Biochemist: The target is a Rap1a/Tai family immunity protein from Bradyrhizobium: MLAHWGPAHAWNSASNLSGYCSTLIEELDKGVAPLSYRSVVCVTYFQGVGDALTKQAGANPASRCMADRYLNLDDLRHPRIFQEYLAKHPGRLDDVASDVIRDALEEACRQ

The starting antibody Fv, numbered sequentially along each chain, is: VH: QVQLQESGPGLVKPSETLSLTCTVSGYTMSFLIFENWIRQPFGKGLEWMGYIVYNDLTIFNPSLKNRVTISRDTSKNQFSLKLSSVTAADTAVYYCARNEPPIGFDYWGQGTTVTVSS VL: DIQMTQSPSSLSASVGDRVTITCRASQDILNDLNWYQQKPGKAPKLLIYYASKLYSGVPSRFSGSGSGTDYTFTISSLQPEDIATYFCQQDFSNPLTFGGGTKLEIK

The two are predicted to dock like this:
């Protein structure tokens, strides 16, 4: 059974995830390997959200776009989309990270 | 309630492979669960050995020089440690532990003593 | 690897005393620091995470502070049940590393 979209814990907030994903983006931009613990946290969370989105995918083009784009983290697109979305929506920092990721990917997929 | 329990042989001969299993009960609803192996020689400090995460990504302590494997069987709610080519220096209490970042190791097994002796 | 230097290595204090233990990281760890209590024969218990956040169910006499490379763990009024060894641990970078521990004894 895949992980569920659960209620927010204080530690699953978009703000906390954003901090981890800033580290990932810096390390990938600088070519740092192996990745730090903070970067593994970001990668792991996005992979879990992507798996959940893939399981929920149907005929809806927006849902399929999100699932397809999420499957390859080598591109850095998903964490960057998330960070850019949060920059435009600072009121969402305390929201559940997975909800913010879904909304950020949906917005990007409409482009 | 999340509970962890280590199982496996308490005595291992030098040069053989130490093999332990951690059984997890009380299912989790989060992507961010890290499952760890940590050891402690008697009367000494704690040494983190490695973790496995949701997508089976593993990271190991380089001090263990590629002797460590961690694997997971999600159908049994278990994760396992193998440590190859053991010596007396590998005698320790072995703990499984889990965390959900940014929280540290908040769930530990009771620990199991493994003695490496000829 | 990030070295965690913990001091003192042992400490003796009286019930009611304020106890302070320090932990120094070999580089900035951005508050990714946890504190544990370990009693003889038992697994460690998490007390403090993210430098200063009290774990659920932990008594308020325990606290953590610090930033950058320098972190402090405090017991505001020592109780008899606080006899244990205390460890700091960083989760900023792999490998995850622990301090050497502070053995706390009651006079």
């Amino acid at each position: 059974m895949l992980a569920h979209w659960g209620p927010a814990h204080a530690w699953n907030s978009a703000s906390n995830l954003s901090g981890y994903c800033s580290t990932l983006i810096e390390e990938l931009d600088k070519g740092v390997a192996p990745l730090s613990y903070r970067s593994v946290v970001c990668v792991t969370y996005f992979q879990g959200v992507g798996d959940a989105l893939t399981k929920q995918a149907g005929a809806n083009p927006a849902s399929r776009c999100m699932a397809d784009r999420y499957l390859n983290l080598d591109d850095l697109r998903h964490p960057r989309i998330f960070q850019e979305y949060l920059a435009k929506h600072p009121g969402r920092l305390d929201d559940v990270a997975s909800d913010v990721i879904r909304d950020a990917l949906e917005e990007a997929c409409r482009q | 309630q999340v509970q962890l329990q280590e199982s496996g042989p308490g005595l291992v001969k030098p040069s053989e492979t130490l093999s332990l299993t951690c059984t997890v009960s009380g299912y989790t609803m989060s992507f961010l669960i890290f499952e760890n192996w940590i050891r402690q020689p008697f009367g000494k400090g704690l040494e983190w050995m490695g973790y496995i995460v949701y997508n089976d990504l593993t990271i190991f302590n380089p001090s263990l020089k590629n002797r460590v494997t961690i694997s997971r069987d999600t159908s049994k709610n278990q994760f396992s440690l193998k440590l190859s080519s053991v010596t007396a220096a590998d005698t320790a209490v072995y703990y499984c532990a889990r965390n959900e970042p940014p929280i540290g190791f908040d769930y530990w097994g009771q620990g199991t003593t493994v003695t490496v002796s000829s | 690897d990030i070295q965690m230097t913990q001091s003192p290595s042992s400490l003796s204090a009286s019930v009611g005393d304020r106890v302070t233990i320090t932990c120094r990281a070999s580089q900035d760890i951005l508050n990714d620091l946890n504190w544990y209590q370990q009693k003889p024969g038992k697994a460690p218990k998490l007390l403090i995470y993210y430098a200063s956040k009290l774990y659920s169910g932990v008594p308020s006499r325990f606290s953590g502070s610090g930033s950058g490379t320098d972190y402090t763990f405090t017991i505001s009024s020592l109780q008899p049940e606080d006899i244990a060894t205390y460890f700091c641990q960083q989760d900023f970078s792999n490998p995850l590393t622990f301090g050497g521990g502070t053995k706390l004894e009651i006079k």

Structural biologist: Every structure and outcome here is computed, and none comes from a binding measurement.

Biochemist: What happens with heavy-chain F31G and N55E?

Structural biologist: That mutant ranks worse than the parent. In CDR-H1, F31 lies against target A3, Y45 and G48, and glycine gives up those contacts. Position 55 in CDR-H2 only grazes target Q47 either way, so the missing ring is the likelier cause.

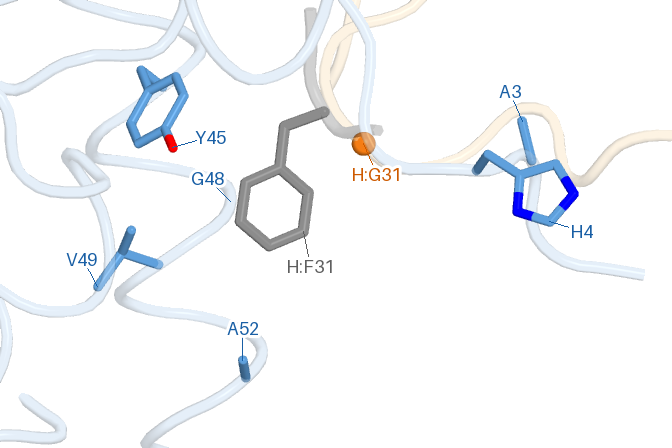
Heavy-chain F31G near target A3, Y45 and G48, with the old side chain gray, the new one orange and target residues blue. Throughout, dashed lines are the polar contacts of just the one model drawn; the description keeps to bonds found in a majority of the models.

Biochemist: How about heavy-chain L32S, V53W and E100S with light-chain F92E?

Structural biologist: The calculation strongly disfavors it and finds no reliable binding mode. In the parent, heavy-chain L32 covers target V41 and Y45, heavy-chain V53 meets target T44, and light-chain F92 rests against target R38. Lost nonpolar surface or an oversized tryptophan could each be responsible.

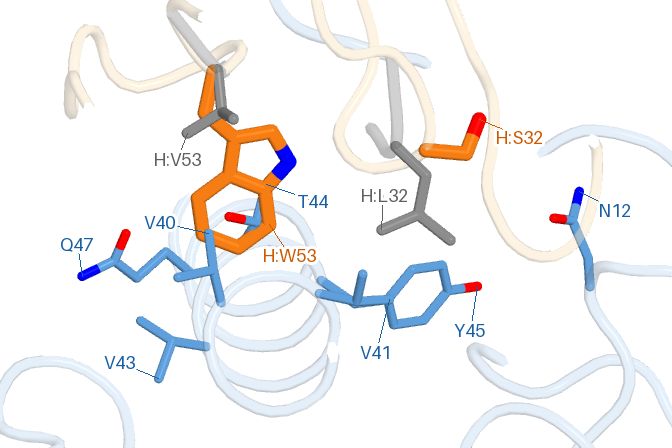
Heavy-chain V53W and L32S, overlaid on the parent's pose, near target V41, T44 and Y45.

Biochemist: And heavy-chain L32N with Y54F?

Structural biologist: This one is less likely to bind, by the model. Asparagine leaves target V41 and Y45 for target W11. Phenylalanine keeps the CDR-H2 tyrosine's contacts with target Q47, G48 and D51, but lacks the hydroxyl that hydrogen-bonds to D51. Either loss may matter.

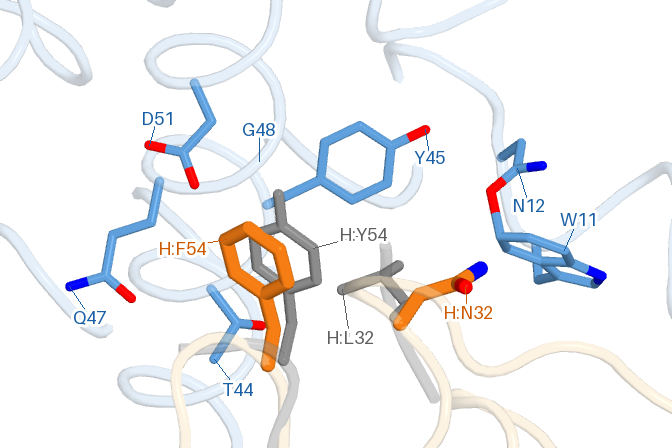
Heavy-chain Y54F and L32N near target W11, Y45 and D51.

Biochemist: Suppose heavy-chain Y54I comes with light-chain D91E, S93R and L96R.

Structural biologist: It ranks far worse, and its placement is uncertain. Isoleucine cannot hydrogen-bond to target D51. In CDR-L3, the parent's D91 and L96 both touch target Y37, and longer charged side chains may fit poorly around that ring.

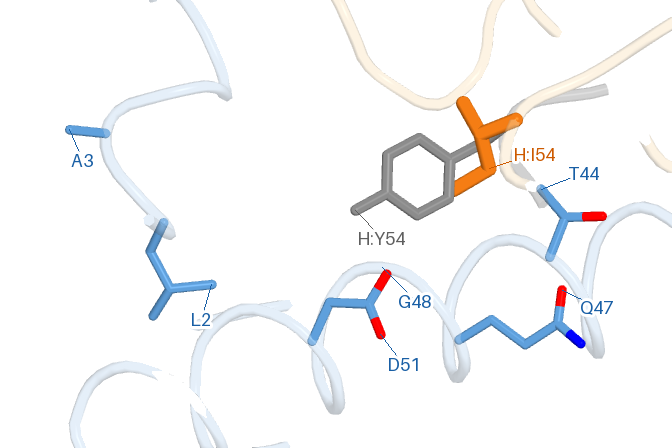
Heavy-chain Y54I near target Q47, G48 and D51.

Biochemist: What about heavy-chain Y51K with light-chain L96D?

Structural biologist: The pair is predicted to be highly deleterious, with no dependable docking. Both original residues contact target Y37, and heavy-chain Y51 also reaches target V40. Burying charges against this largely nonpolar patch is probably costly.

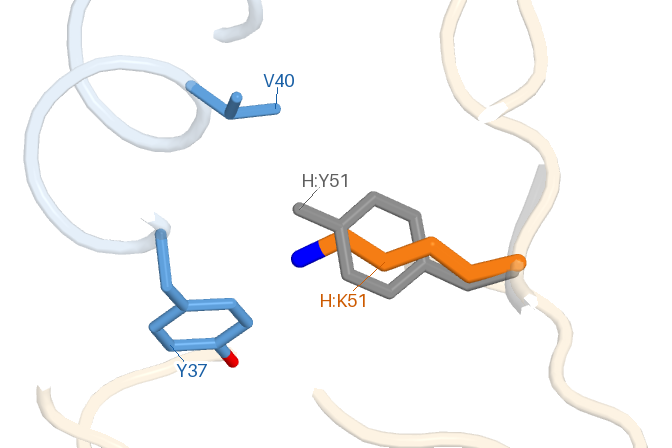
Heavy-chain Y51K, overlaid on the parent's pose, near target Y37 and V40.

Biochemist: How do heavy-chain F31Y and light-chain Y49K fare?

Structural biologist: Together they rank far worse. The new tyrosine keeps target Y45 and G48, though not A3. Light-chain Y49, a framework residue, both leans on and hydrogen-bonds to target W11, whereas lysine makes no lasting contact. That looks like the larger loss.

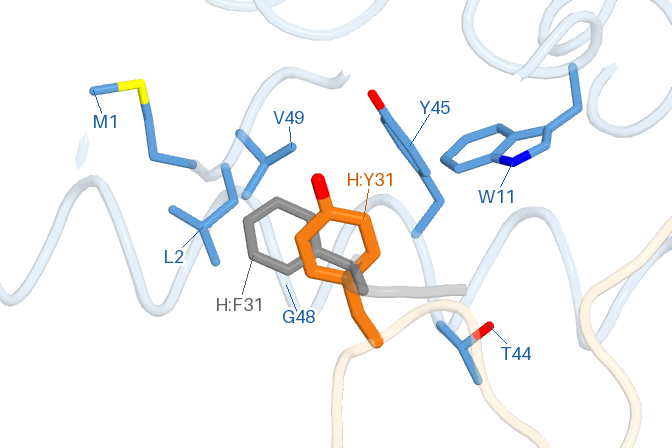
Heavy-chain F31Y near target Y45 and G48.

Biochemist: And heavy-chain F31H with L32G?

Structural biologist: That mutant is much less likely to bind, by the model, which cannot settle on a complex. These neighbors normally cover target V41, Y45 and G48. A more polar ring and a missing side chain plausibly weaken that hydrophobic cover.

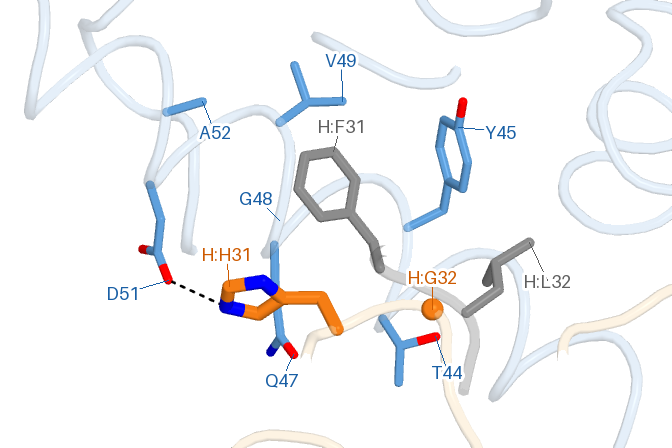
Heavy-chain F31H and L32G near target T44, Y45 and G48.

Biochemist: What do heavy-chain N55R and light-chain Y50M do?

Structural biologist: They rank better, and this mutant becomes the parent. Where asparagine only brushes target Q47, arginine lies along it and forms a salt bridge with target D51. Light-chain F92 also gains a backbone hydrogen bond to target R38. Light-chain position 50 has no stable target contact before or after, so I suspect the arginine, though it isn't tested alone.

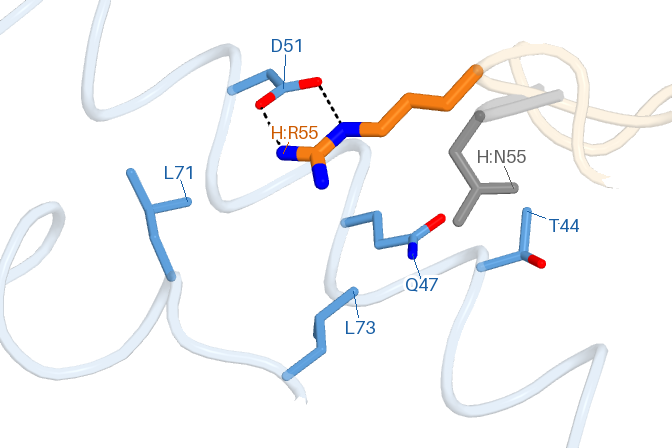
Heavy-chain N55R near target Q47 and D51.

Biochemist: From that parent, what about heavy-chain Y51W and light-chain N94G?

Structural biologist: The calculation heavily disfavors them. Tryptophan touches target V40 instead of Y37. Glycine loses the asparagine's hydrogen bond to the target L35 backbone and most of its contact with Y37. The backbone bonds from light-chain F92 to target Y37 and R38 vanish too, suggesting that CDR-L3 is loosened.

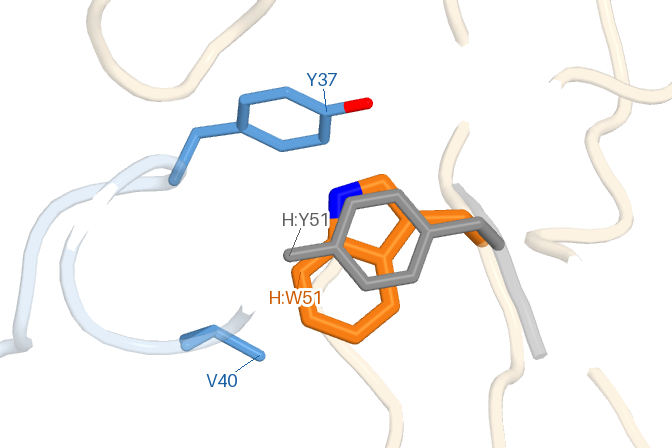
Heavy-chain Y51W near target Y37 and V40.

Biochemist: Take heavy-chain F31M and P101M.

Structural biologist: This mutant ranks far worse. M31 keeps target Y45 and G48 and adds a backbone hydrogen bond to target T44. In CDR-H3, M101 keeps target V41 but trades Y37 for Y20, and light-chain F92 again loses its backbone bonds. Proline's compact, rigid ring may help seat the loops around Y37.

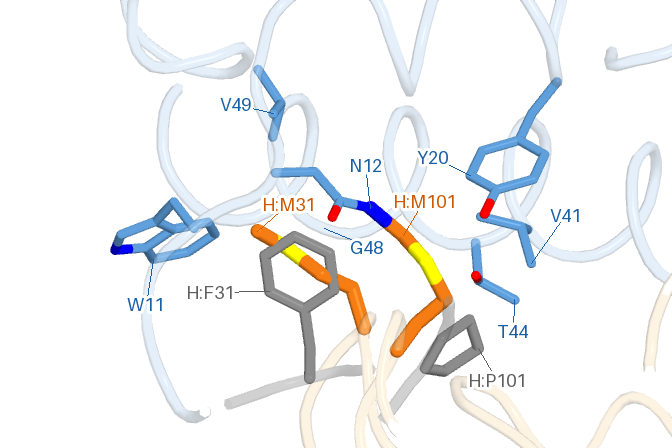
Heavy-chain F31M and P101M near target Y20, V41, T44 and G48.

Biochemist: What of heavy-chain F31L, V53N and Y54L with light-chain L96W?

Structural biologist: Their predicted effect is severely deleterious. Heavy-chain L31 and light-chain W96 keep their predecessors' contacts, and heavy-chain N53 gains hydrogen bonds to target T44 and Q47. But heavy-chain L54 lets go of target G48 and D51, the antibody shifts, and the salt bridge from light-chain D32 to target R38 breaks. The new bonds apparently cannot compensate.

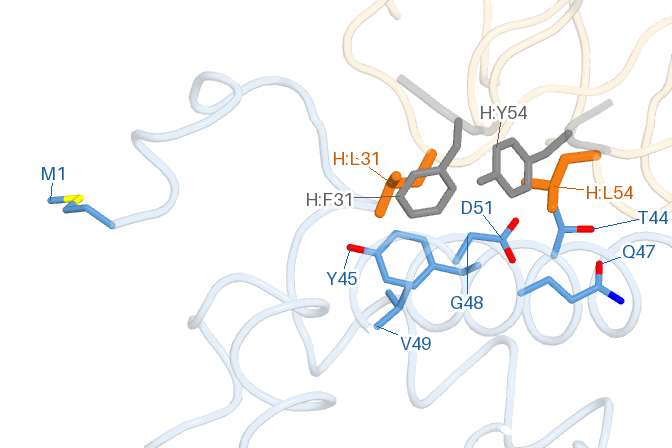
Heavy-chain F31L and Y54L near target Y45, Q47, G48 and D51.

Biochemist: And heavy-chain F31Y, L57F, N99S and E100Q?

Structural biologist: They are predicted to be about neutral, so the parent stays. Y31 preserves the contacts with target Y45 and G48. S99 loses a hydrogen bond to target Y37, while F57 and Q100 sit closer against target V40 and W11 respectively, perhaps offsetting it. Since F31Y is tolerated here, light-chain Y49K looks more responsible for their earlier joint result.

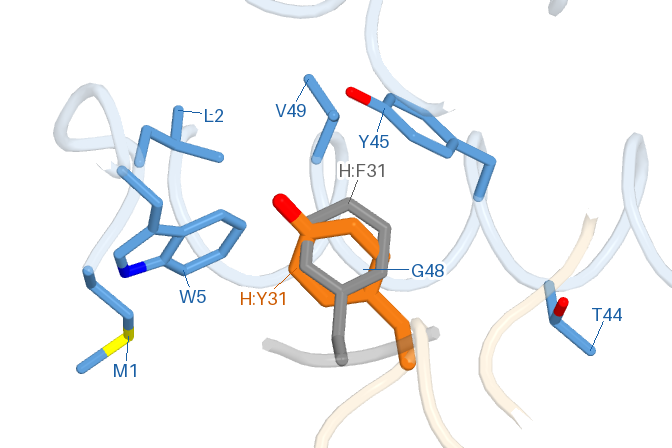
Heavy-chain F31Y near target W5, Y45 and G48.

Biochemist: How about heavy-chain M29W with P101Y?

Structural biologist: The mutant ranks worse. Neither residue at 29 engages the target consistently. Y101 keeps target Y37 and V41, reaches W11 and hydrogen-bonds to Y20. However, heavy-chain F34 loses target V41 and light-chain F92 loses its backbone bonds. As with methionine, a larger residue at 101 may gain contacts at its neighbors' expense.

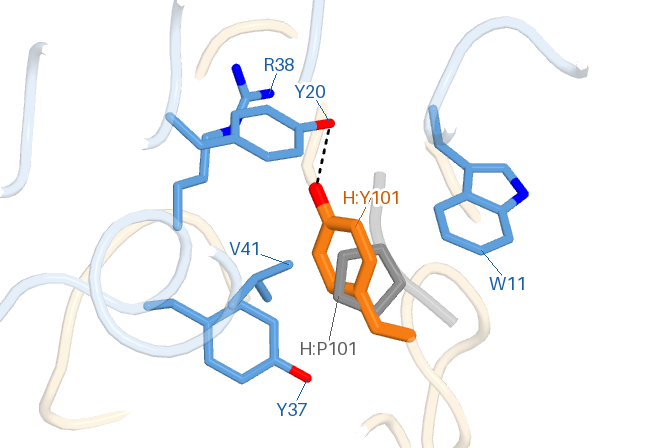
Heavy-chain P101Y near target W11, Y20, Y37 and V41.

Biochemist: Consider heavy-chain F34I, V53L and Y54H with light-chain F92E.

Structural biologist: By the model, it is far less likely to bind. Heavy-chain H54 retains the hydrogen bond to target D51, and L53 fits against target V40 and T44. But heavy-chain F34 in CDR-H1 spans target Y37, V40 and V41, while isoleucine reaches only Y37. Light-chain E92 still touches target R38, yet forms no salt bridge and loses the backbone bonds. Those losses probably dominate.

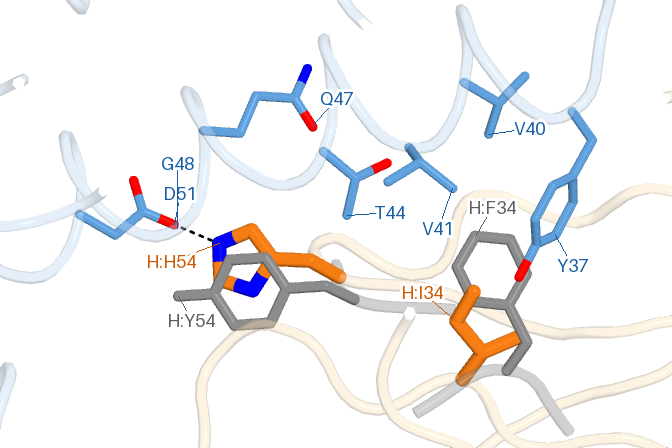
Heavy-chain Y54H and F34I near target Y37, V40, V41 and D51.

Biochemist: What happens with heavy-chain F34D and P101V?

Structural biologist: They rank far worse, leaving no trustworthy structure of the complex. Both original residues touch target Y37 and V41. Aspartate would bring a charge to that hydrophobic helix face and valine would remove proline's backbone constraint, but I cannot separate the effects.

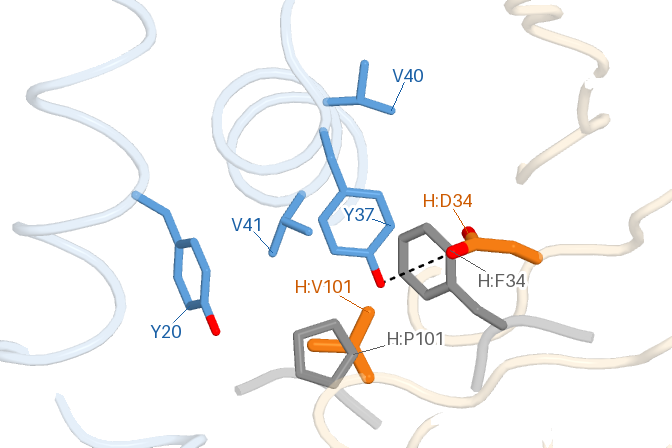
Heavy-chain P101V and F34D near target Y37, V40 and V41.

Biochemist: And heavy-chain L57Q with light-chain D91H?

Structural biologist: The calculation favors this pair, which gives the new parent. Leucine only skims target V40 and T44, whereas glutamine hydrogen-bonds to target Q47. Histidine keeps the contact with target Y37 and may suit an aromatic neighbor better than aspartate does. Either could help, even though heavy-chain P101 and P102 lose touch with target Y37 and W11 respectively.

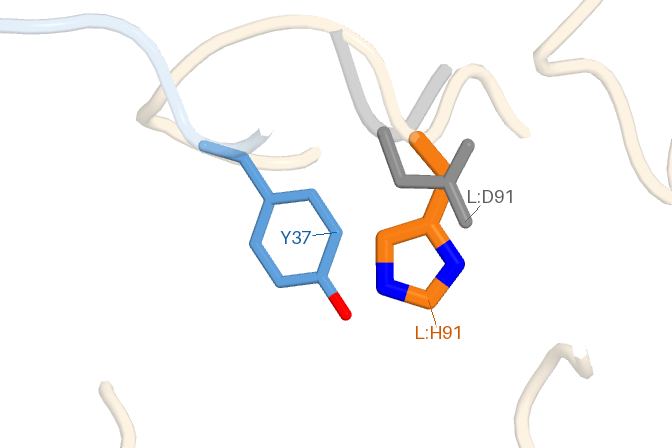
Light-chain D91H beside target Y37.

Biochemist: What about light-chain L30I, F92Y, S93D and N94H?

Structural biologist: They are predicted to be beneficial and are carried forward. In CDR-L1, I30 makes fuller contact with target R38. Y92 preserves the backbone bonds to target Y37 and R38, and D93 settles against target S36. H94 touches S36 and Y37 and hydrogen-bonds to the target L35 backbone, a bond this parent's asparagine lacks. Heavy-chain P102 also meets target W11 and Y20. The fit seems closer overall, with no single mutation clearly responsible.

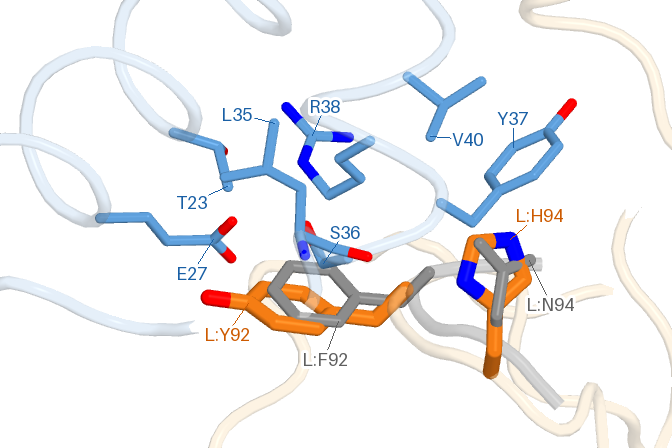
Light-chain F92Y and N94H near target L35, S36, Y37 and R38.

Biochemist: Which design is best overall?

Structural biologist: That one, which ranks far better than the start and has a confidently predicted interface. It carries heavy-chain N55R and L57Q, plus light-chain L30I, Y50M, D91H, F92Y, S93D and N94H: VH: QVQLQESGPGLVKPSETLSLTCTVSGYTMSFLIFENWIRQPFGKGLEWMGYIVYRDQTIFNPSLKNRVTISRDTSKNQFSLKLSSVTAADTAVYYCARNEPPIGFDYWGQGTTVTVSS VL: DIQMTQSPSSLSASVGDRVTITCRASQDIINDLNWYQQKPGKAPKLLIYMASKLYSGVPSRFSGSGSGTDYTFTISSLQPEDIATYFCQQHYDHPLTFGGGTKLEIK

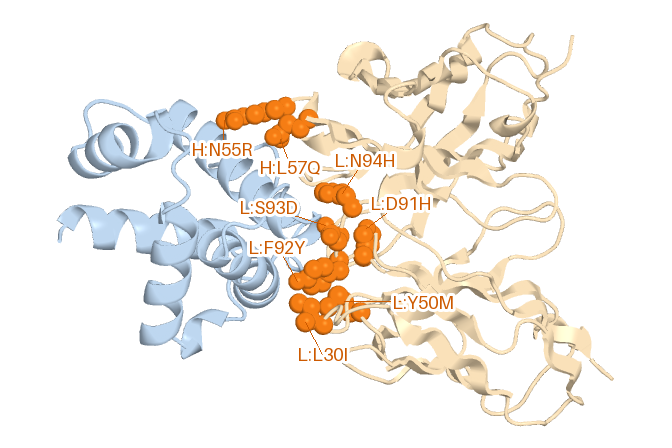
The whole final complex, with the target pale blue, the antibody pale orange and side chains that differ from the start as orange spheres.

Biochemist: So what does this target want from a binder?

Structural biologist: The predictions favor nonpolar and aromatic cover along the target's helical surface from Y37 to G48. That means phenylalanine or tyrosine at heavy-chain 31, leucine at 32, phenylalanine at 34, tyrosine at 51 and compact proline at 101, with light-chain H91 and L96 against target Y37.

Toward target Q47 and D51, they favor hydrogen-bond donors and a positive charge, supplied by heavy-chain Y54, R55 and Q57. Around target L35 to R38, they favor the light-chain D32 salt bridge, an aromatic residue at light-chain 92 with its backbone bonds intact, and a hydrogen-bonding side chain at light-chain 94. Light-chain Y49 also seems worth keeping, although its contact with target W11 is not evident in the best design.

The calculation disfavors mutants that put charges into the nonpolar patch, strip away its covering side chains, or gain local contacts while disrupting the light chain's hold on target Y37 and R38. Because the mutations come in groups, each single-position preference remains an inference.